Researcher: The target is a helix-turn-helix transcriptional regulator from Bacillota, or possibly one domain of it: MKRLRLIKARKSRGWTQAQTADKLGITPSFYGMIEQGARNPRLPLALAMEALFGLPASELFPDLFFGNKPNVTLPSMGHDATDKHADALDATGTE

The starting antibody Fv is: VH: QVQLQESGGGLVNLGGSMTLSCVASGFTSSAPIMSWVRQTPEKTLELVAAIHVVVGLTYYPDTLKGRVTISRDNAKKTLYLQMSSLNFEDTALYYCARDLLNKPEKTYWGQGTTVTVSS VL: DIELTQSPPSLPVSLGDQVSISCRSSQSIDDSYGEIFVHWYLQKPGQSPKLVIYKISTRASGVPDRFSGSGSGTDFTLKISRVAAEDLGLYFCSQLDLFLQTFGSGTKLEIK

Predicted starting complex, target first:
């Protein structure tokens, strides 16, 4: 299932899939598969994508929230988060 | 021509603090991920801290949380590691690394800077 | 987090031997990022680690074809078909999950 909100977020910034993948540190083909719903981000990448787009995972990957809680493995993140988005990524709020 | 140059090592007292620096030069493309990796006297390699420099997201191992901070000064092209409450287990050779998940063959390591914790 | 356990910790050899180094992960490592980012490094005395094999089986530039890598799931192997003097040193496996990197415990390849 295509992740339309994710695609819109990228396009609203004027980025190609390749430019977005480069910002994230992954391949363009893998990024494209994430947009198509063919692959899922592990938690480190999901957090990076939330920070990059300023949107919560529930909006970027709504298909992961069907039925039950998303099955995303939490990495161990310290209290020493960055000044930008680390606290927002720990929150259940609307980033 | 590309380089990662670590500095700031040396002898530090038990319970003290340190700040390590890593200056990047000669790179023509950005790398979104930079890290500090240390090698203990027993030759074990351990990730100390990592940063996604595009989004500012940081990671620290559980054993180091609360006393380590990674940061970057983009204008100076310098990566920092600050550590406090140093103990003998922090004695190691500290490497700065620049890693590209999508191009792992272009991973770069510096030469390292040695930190020795003594009483 | 993923732990990597290497065996053996020390591997005494004669030049020309065929050897294998094992790396076992605490969790299955899949192609979460389109590839499986399991790598092998060689560290010679006084040097930083150098990439030998990346993405399980691809040789880094300048690495001779006597080096090969294989594996899947939790079990990964580096093989050297004819050990040469320049192959001696400390070998590490590693895995990378975006910015979460872990290293194996190390295997010292040394002369008997």
């Amino acid at each position: 299932m295509k992740r339309l909100r994710l695609i819109k977020a990228r396009k609203s910034r004027g980025w190609t899939q390749a430019q977005t993948a480069d910002k994230l540190g992954i391949t363009p083909s893998f990024y494209g598969m994430i947009e198509q719903g063919a692959r899922n981000p592990r938690l480190p990448l999901a957090l990076a994508m939330e920070a990059l787009f300023g949107l919560p995972a529930s909006e970027l990957f709504p298909d992961l929230f069907f039925g039950n809680k998303p099955n995303v493995t939490l990495p161990s993140m310290g209290h020493d988060a960055t000044d930008k988005h680390a606290d927002a990524l720990d929150a259940t709020g609307t980033e | 021509q590309v380089q990662l140059q670590e500095s700031g090592g040396g002898l530090v007292n038990l319970g003290g603090s340190m700040t390590l620096s890593c200056v990047a030069s000669g790179f023509t493309s950005s790398a979104p991920i930079m890290s500090w990796v240390r090698q203990t006297p027993e030759k074990t390699l351990e990730l100390v801290a990592a940063i996604h420099v595009v989004v500012g997201l940081t990671y620290y191992p559980d054993t180091l949380k609360g006393r380590v901070t990674i940061s970057r000064d983009n204008a100076k092209k310098t990566l920092y590691l600050q550590m406090s409450s140093l103990n003998f287990e922090d004695t190691a050779l500290y490497y700065c690394a620049r890693d590209l998940l999508n191009k792992p063959e272009k991973t770069y390591w510096g030469q390292g800077t040695t930190v020795t914790v003594s009483s | 987090d993923i732990e990597l356990t290497q065996s053996p910790p020390s591997l005494p050899v004669s030049l020309g031997d065929q050897v294998s180094i094992s790396c076992r992960s605490s969790q299955s490592i899949d192609d979460s990022y389109g590839e499986i980012f399991v790598h092998w490094y060689l560290q010679k005395p006084g040097q930083s680690p150098k990439l030998v094999i990346y993405k399980i089986s691809t040789r880094a530039s300048g690495v001779p074809d006597r080096f090969s890598g294989s594996g899947s799931g939790t079990d990964f192997t580096l093989k050297i078909s004819r050990v040469a003097a320049e192959d001696l040193g400390l070998y590490f496996c590693s895995q990378l999950d975006l910015f979460l990197q872990t290293f194996g415990s190390g295997t010292k390849l040394e002369i008997k």

Modeller: All structures and binding outcomes here are predicted rather than measured.

Researcher: With each chain numbered sequentially, H: for heavy, L: for light and no prefix for the target, the first mutant is H:L57→D. This CDR-H2 leucine rests against L47 and A48. What happens?

Modeller: It is a poorer predicted binder, so the start remains the running best. The aspartate only grazes L47, A48 and A51, and the antibody shifts. A short, charged side chain probably suits this nonpolar helix surface badly.

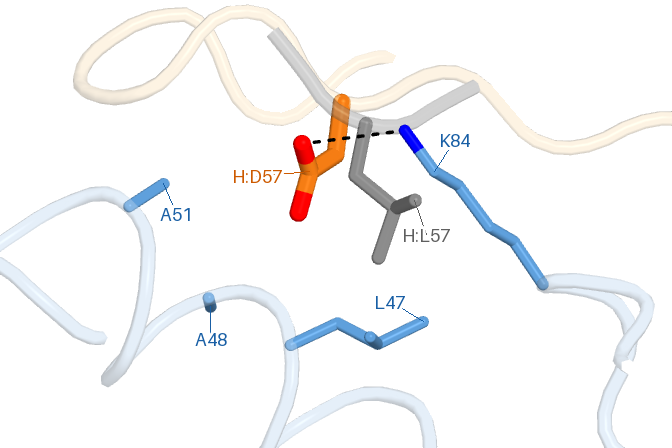
H:L57→D near L47, A48 and A51, with the old binder overlaid on the new pose, the old side chain gray, the new orange and the target blue. In every panel, a dashed line is a polar contact in that particular model; the text goes by what most predictions agree on, which may be fewer bonds.

Researcher: What about L:A60→L, in CDR-L2, where the alanine has no steady target contact?

Modeller: The calculation favors it, and it becomes the running best. The binder repositions, but the leucine makes no steady contact either, so the contacts don't explain the gain.

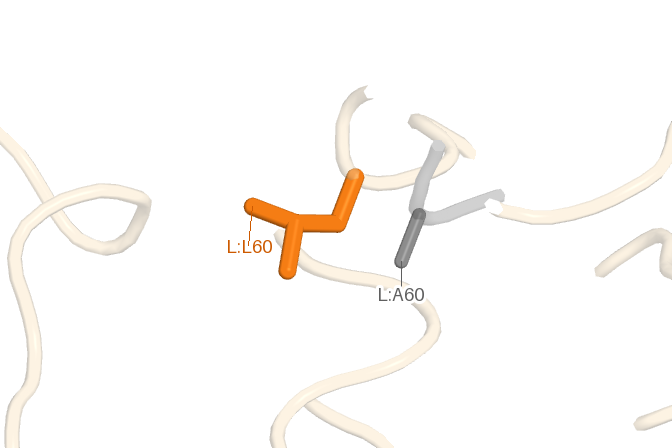
L:A60→L, with no target residue close enough to draw.

Researcher: Next is H:H52→L/H:V53→P/L:D97→N. The histidine hydrogen-bonds to the K23 and L24 backbone, the valine has no steady partner, and the CDR-L3 aspartate touches P44 and forms a salt bridge with R42.

Modeller: This is a far poorer predicted binder, with no reliable placement on the target. Losing the hydrogen bonds, losing the charge or constraining CDR-H2 with proline could each contribute.

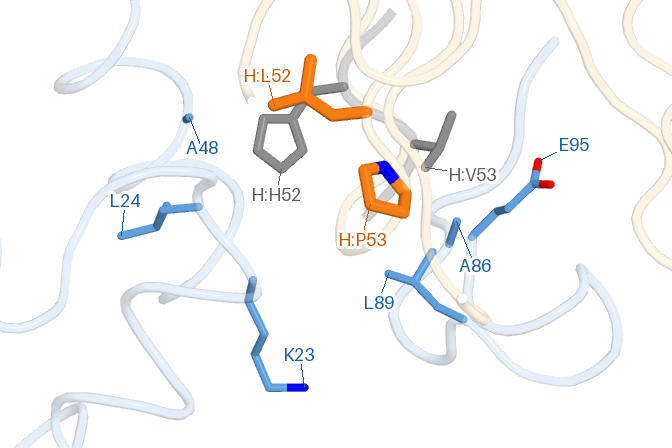
H:H52→L/H:V53→P near K23, L24 and L89, with the mutant overlaid on the earlier pose.

Researcher: And H:P32→Q? That CDR-H1 proline just brushes D22 through G25.

Modeller: The calculation disfavors it. Glutamine hydrogen-bonds to the D22 backbone and lies against G25, but H:H52 loses its bond to K23. The new bond may not repay the rearrangement.

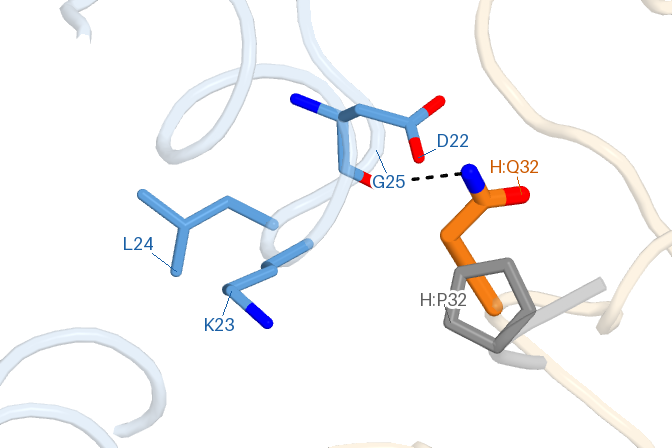
H:P32→Q beside D22 through G25, with the old binder overlaid on the new pose.

Researcher: How does L:F99→W fare? The CDR-L3 phenylalanine meets P44 and M77.

Modeller: It is a poorer predicted binder. Tryptophan keeps P44 and reaches A48, but L:Y33 leaves F30, H:N102 leaves T27, and L:D97 packs less against R42. The larger ring seems to displace the surrounding loops.

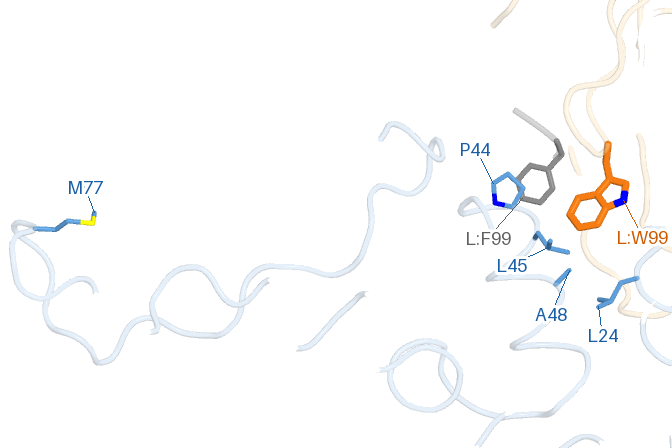
L:F99→W with P44, A48 and M77.

Researcher: Now H:L57→E/L:L98→V. The heavy-chain leucine touches L47, A48 and H79, and the light-chain one touches P44 and L45.

Modeller: The pair is strongly disfavored by the calculation, and no dependable complex emerges. One swap adds charge and the other shortens a side chain, both plausibly weakening hydrophobic packing, but their effects can't be separated.

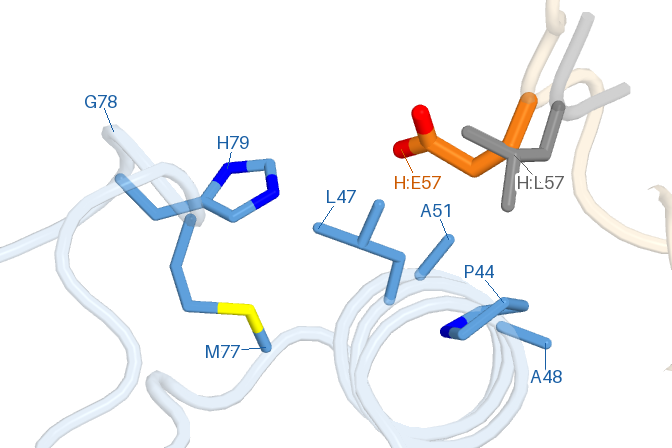
H:L57→E with P44, L47, A48 and H79.

Researcher: What does H:I51→L do? This CDR-H2 isoleucine only skims D83.

Modeller: It gives a poorer predicted binder. The leucine has no steady target contact, and L:Y33 slips off R42. Moving the side chain's branch might alter the loop's support, though the contacts leave the cause unclear.

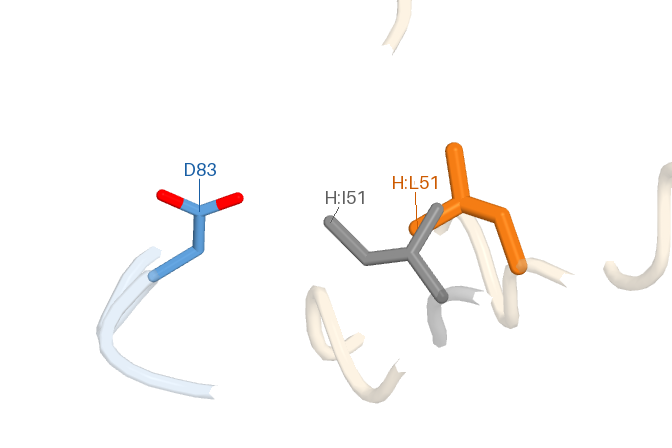
H:I51→L with D83.

Researcher: Then H:L57→A, replacing the leucine that meets L47, A48 and H79?

Modeller: That is a far poorer predicted binder, without a trustworthy docked position. Alanine adds no charge, so, taken with the acidic swaps, this suggests the site needs leucine's nonpolar bulk.

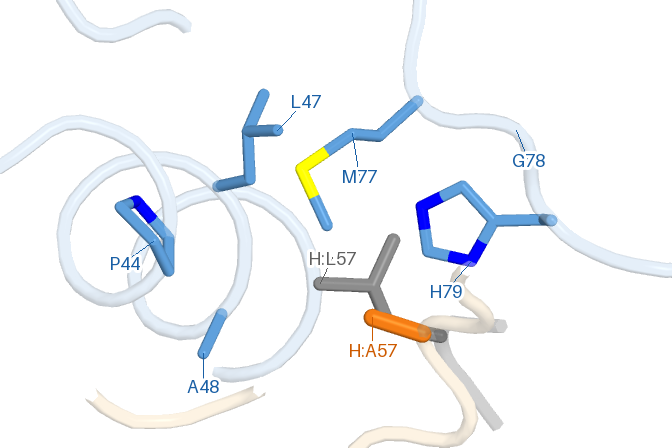
H:L57→A near L47, A48 and H79, with the mutant overlaid on the earlier pose.

Researcher: In CDR-L1, the tyrosine lies against F30, R42 and L45. What about L:Y33→D?

Modeller: Predicted binding is about unchanged, and the running best stands. Aspartate forms a salt bridge with R42 and L:E35 takes over F30, while L:D31 loses its bridge to R39. The loop appears to trade one set of contacts for another.

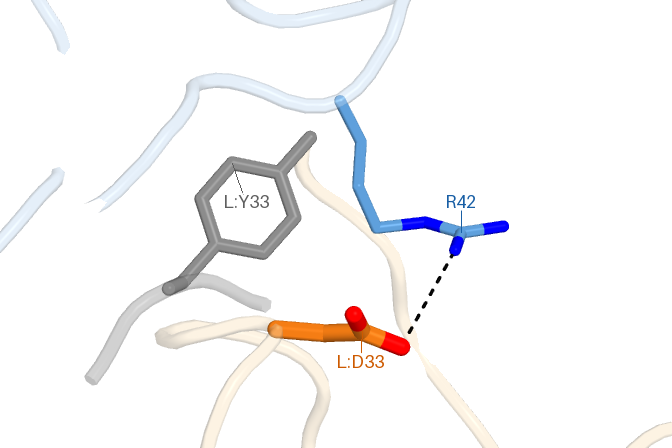
L:Y33→D beside R42, with the old binder overlaid on the new pose.

Researcher: Next comes H:R98→G/L:G34→S. The CDR-H3 arginine has no steady target contact, and the CDR-L1 glycine grazes F30 and R39.

Modeller: The calculation rates it about level, so neither swap is kept. The new glycine has no steady partner, and the serine meets R42 as L:S32 leaves it. L:E35 gains F30, perhaps offsetting lost hydrogen bonds to K23 and I26.

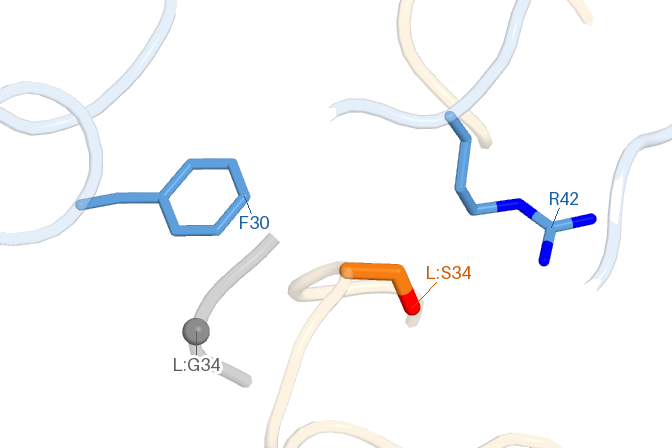
L:G34→S near F30 and R42, with the old binder overlaid on the new pose.

Researcher: And H:S29→F/H:A31→K/L:D97→L? Neither CDR-H1 residue has a steady partner, while the aspartate touches P44 and pairs with R42.

Modeller: The calculation strongly disfavors this mutant. Phenylalanine and leucine make no steady contact, and lysine only brushes D22, G93 and E95. Although L:D30 picks up R42, the contacts of H:V54 with K23 and L:L100 with P44 disappear. Losing the aspartate is a plausible cause, but it is never swapped alone.

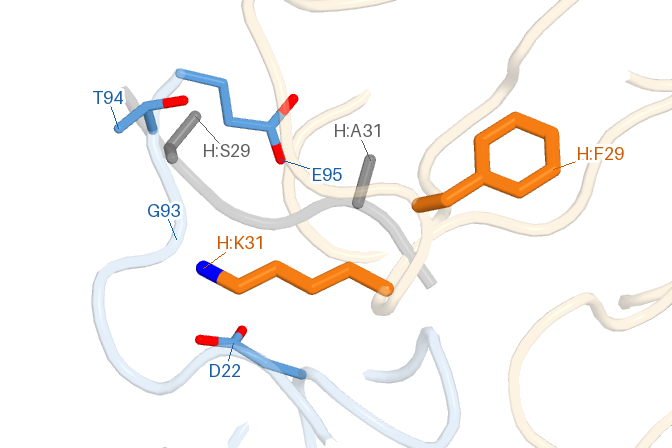
H:S29→F/H:A31→K with D22, G93 and E95.

Researcher: What about H:L101→P/L:S32→E? The CDR-H3 leucine skims G25 and I26, and the CDR-L1 serine rests on R42.

Modeller: It is a better predicted binder and becomes the running best. Proline grazes G25, and glutamate grazes R39 and N40. L:Q27 gains a hydrogen bond to R42, though L:D31 loses its R39 bridge. A stiffer CDR-H3 or more negative charge near the arginines might help, but the contacts don't settle it.

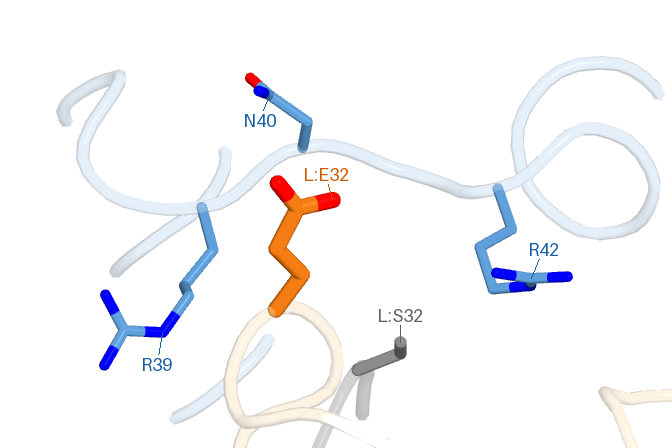
L:S32→E near R39, N40 and R42.

Researcher: Now H:P32→Q/H:D99→T/H:L100→R. The proline sits against G25, and neither CDR-H3 residue has a steady contact.

Modeller: This one is favored by the calculation, and all three swaps join the running best. Glutamine bonds to the D22 backbone and keeps G25, arginine forms a salt bridge with D22, and threonine has no steady partner. The glutamine swap is disfavored alone on the earlier background, so context seems to matter. The arginine may help hold D22, with one less acid nearby to repel it.

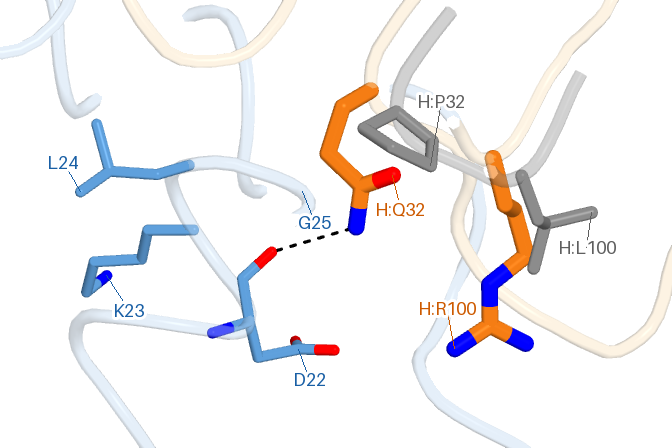
H:P32→Q/H:L100→R beside D22 through G25.

Researcher: How about L:E32→W? The glutamate's backbone now hydrogen-bonds to R39.

Modeller: The prediction is roughly level, so glutamate stays. Tryptophan lies against R42 and L:D31 takes over R39, while H:N102 loses its backbone bond to G25. The charge here seems dispensable when a neighbor can compensate.

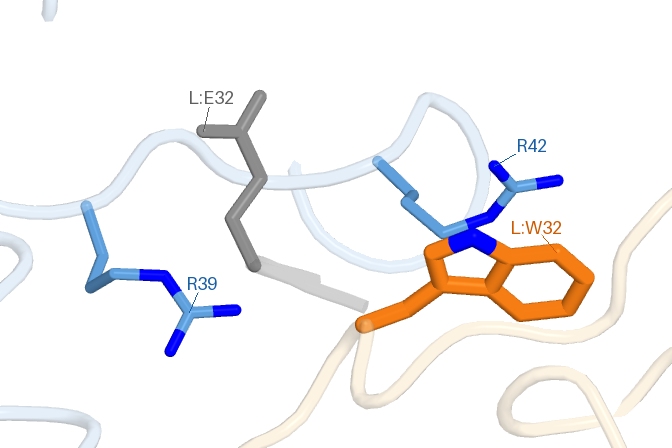
L:E32→W near R39 and R42, with the old binder overlaid on the new pose.

Researcher: And H:Q32→P/L:I36→Y/L:L96→Q? The glutamine engages D22 and G25, the CDR-L1 isoleucine touches R42, and the CDR-L3 leucine has no steady contact.

Modeller: It is a poorer predicted binder. Proline keeps G25, tyrosine keeps R42, and the new glutamine finds no steady partner. The backbone bonds to D22 and from H:N102 to G25 both vanish, which may explain the decline, though no swap is isolated.

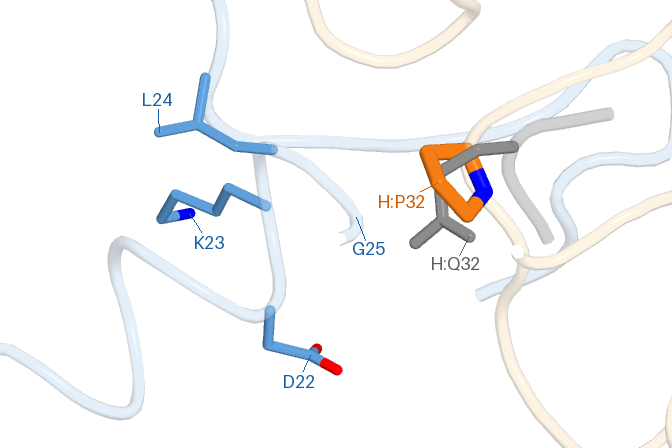
H:Q32→P beside D22 through G25.

Researcher: Which design is best overall?

Modeller: The one carrying H:P32→Q/H:D99→T/H:L100→R/H:L101→P/L:S32→E/L:A60→L. It is a far better predicted binder than the start, with a confidently modelled interface, and its sequence is: VH: QVQLQESGGGLVNLGGSMTLSCVASGFTSSAQIMSWVRQTPEKTLELVAAIHVVVGLTYYPDTLKGRVTISRDNAKKTLYLQMSSLNFEDTALYYCARTRPNKPEKTYWGQGTTVTVSS VL: DIELTQSPPSLPVSLGDQVSISCRSSQSIDDEYGEIFVHWYLQKPGQSPKLVIYKISTRLSGVPDRFSGSGSGTDFTLKISRVAAEDLGLYFCSQLDLFLQTFGSGTKLEIK

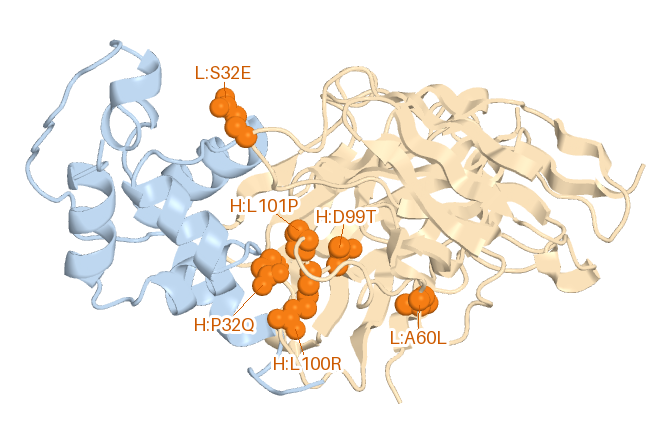
The final complex, with the target pale blue, the binder pale orange and side chains that differ from the start as orange spheres.

Researcher: What does this target want from a binder?

Modeller: The predictions favor nonpolar side chains along the helix from P44 to L52. The clearest case is leucine at H:57, covering L47 and A48. Beside it, H:V55 meets A48, A51 and L52, while L:L98, L:F99 and L:L100 gather around P44.

From D22 to I26, they favor polar partners. H:Q32, H:H52 and H:N102 hydrogen-bond to the target's backbone, and H:R100 pairs with D22, although the glutamine appears only to help in the right context.

Around R39 and R42, the favored design offers an acid-rich CDR-L1, with L:D31 bridging to R42, but the loop tolerates either an acid or an aromatic at L:32 and L:33.

The predictions argue against shrinking or acidifying H:L57, enlarging L:F99 to tryptophan, or putting leucine at H:51. Replacing L:D97 also looks risky, though that evidence comes only from combined swaps.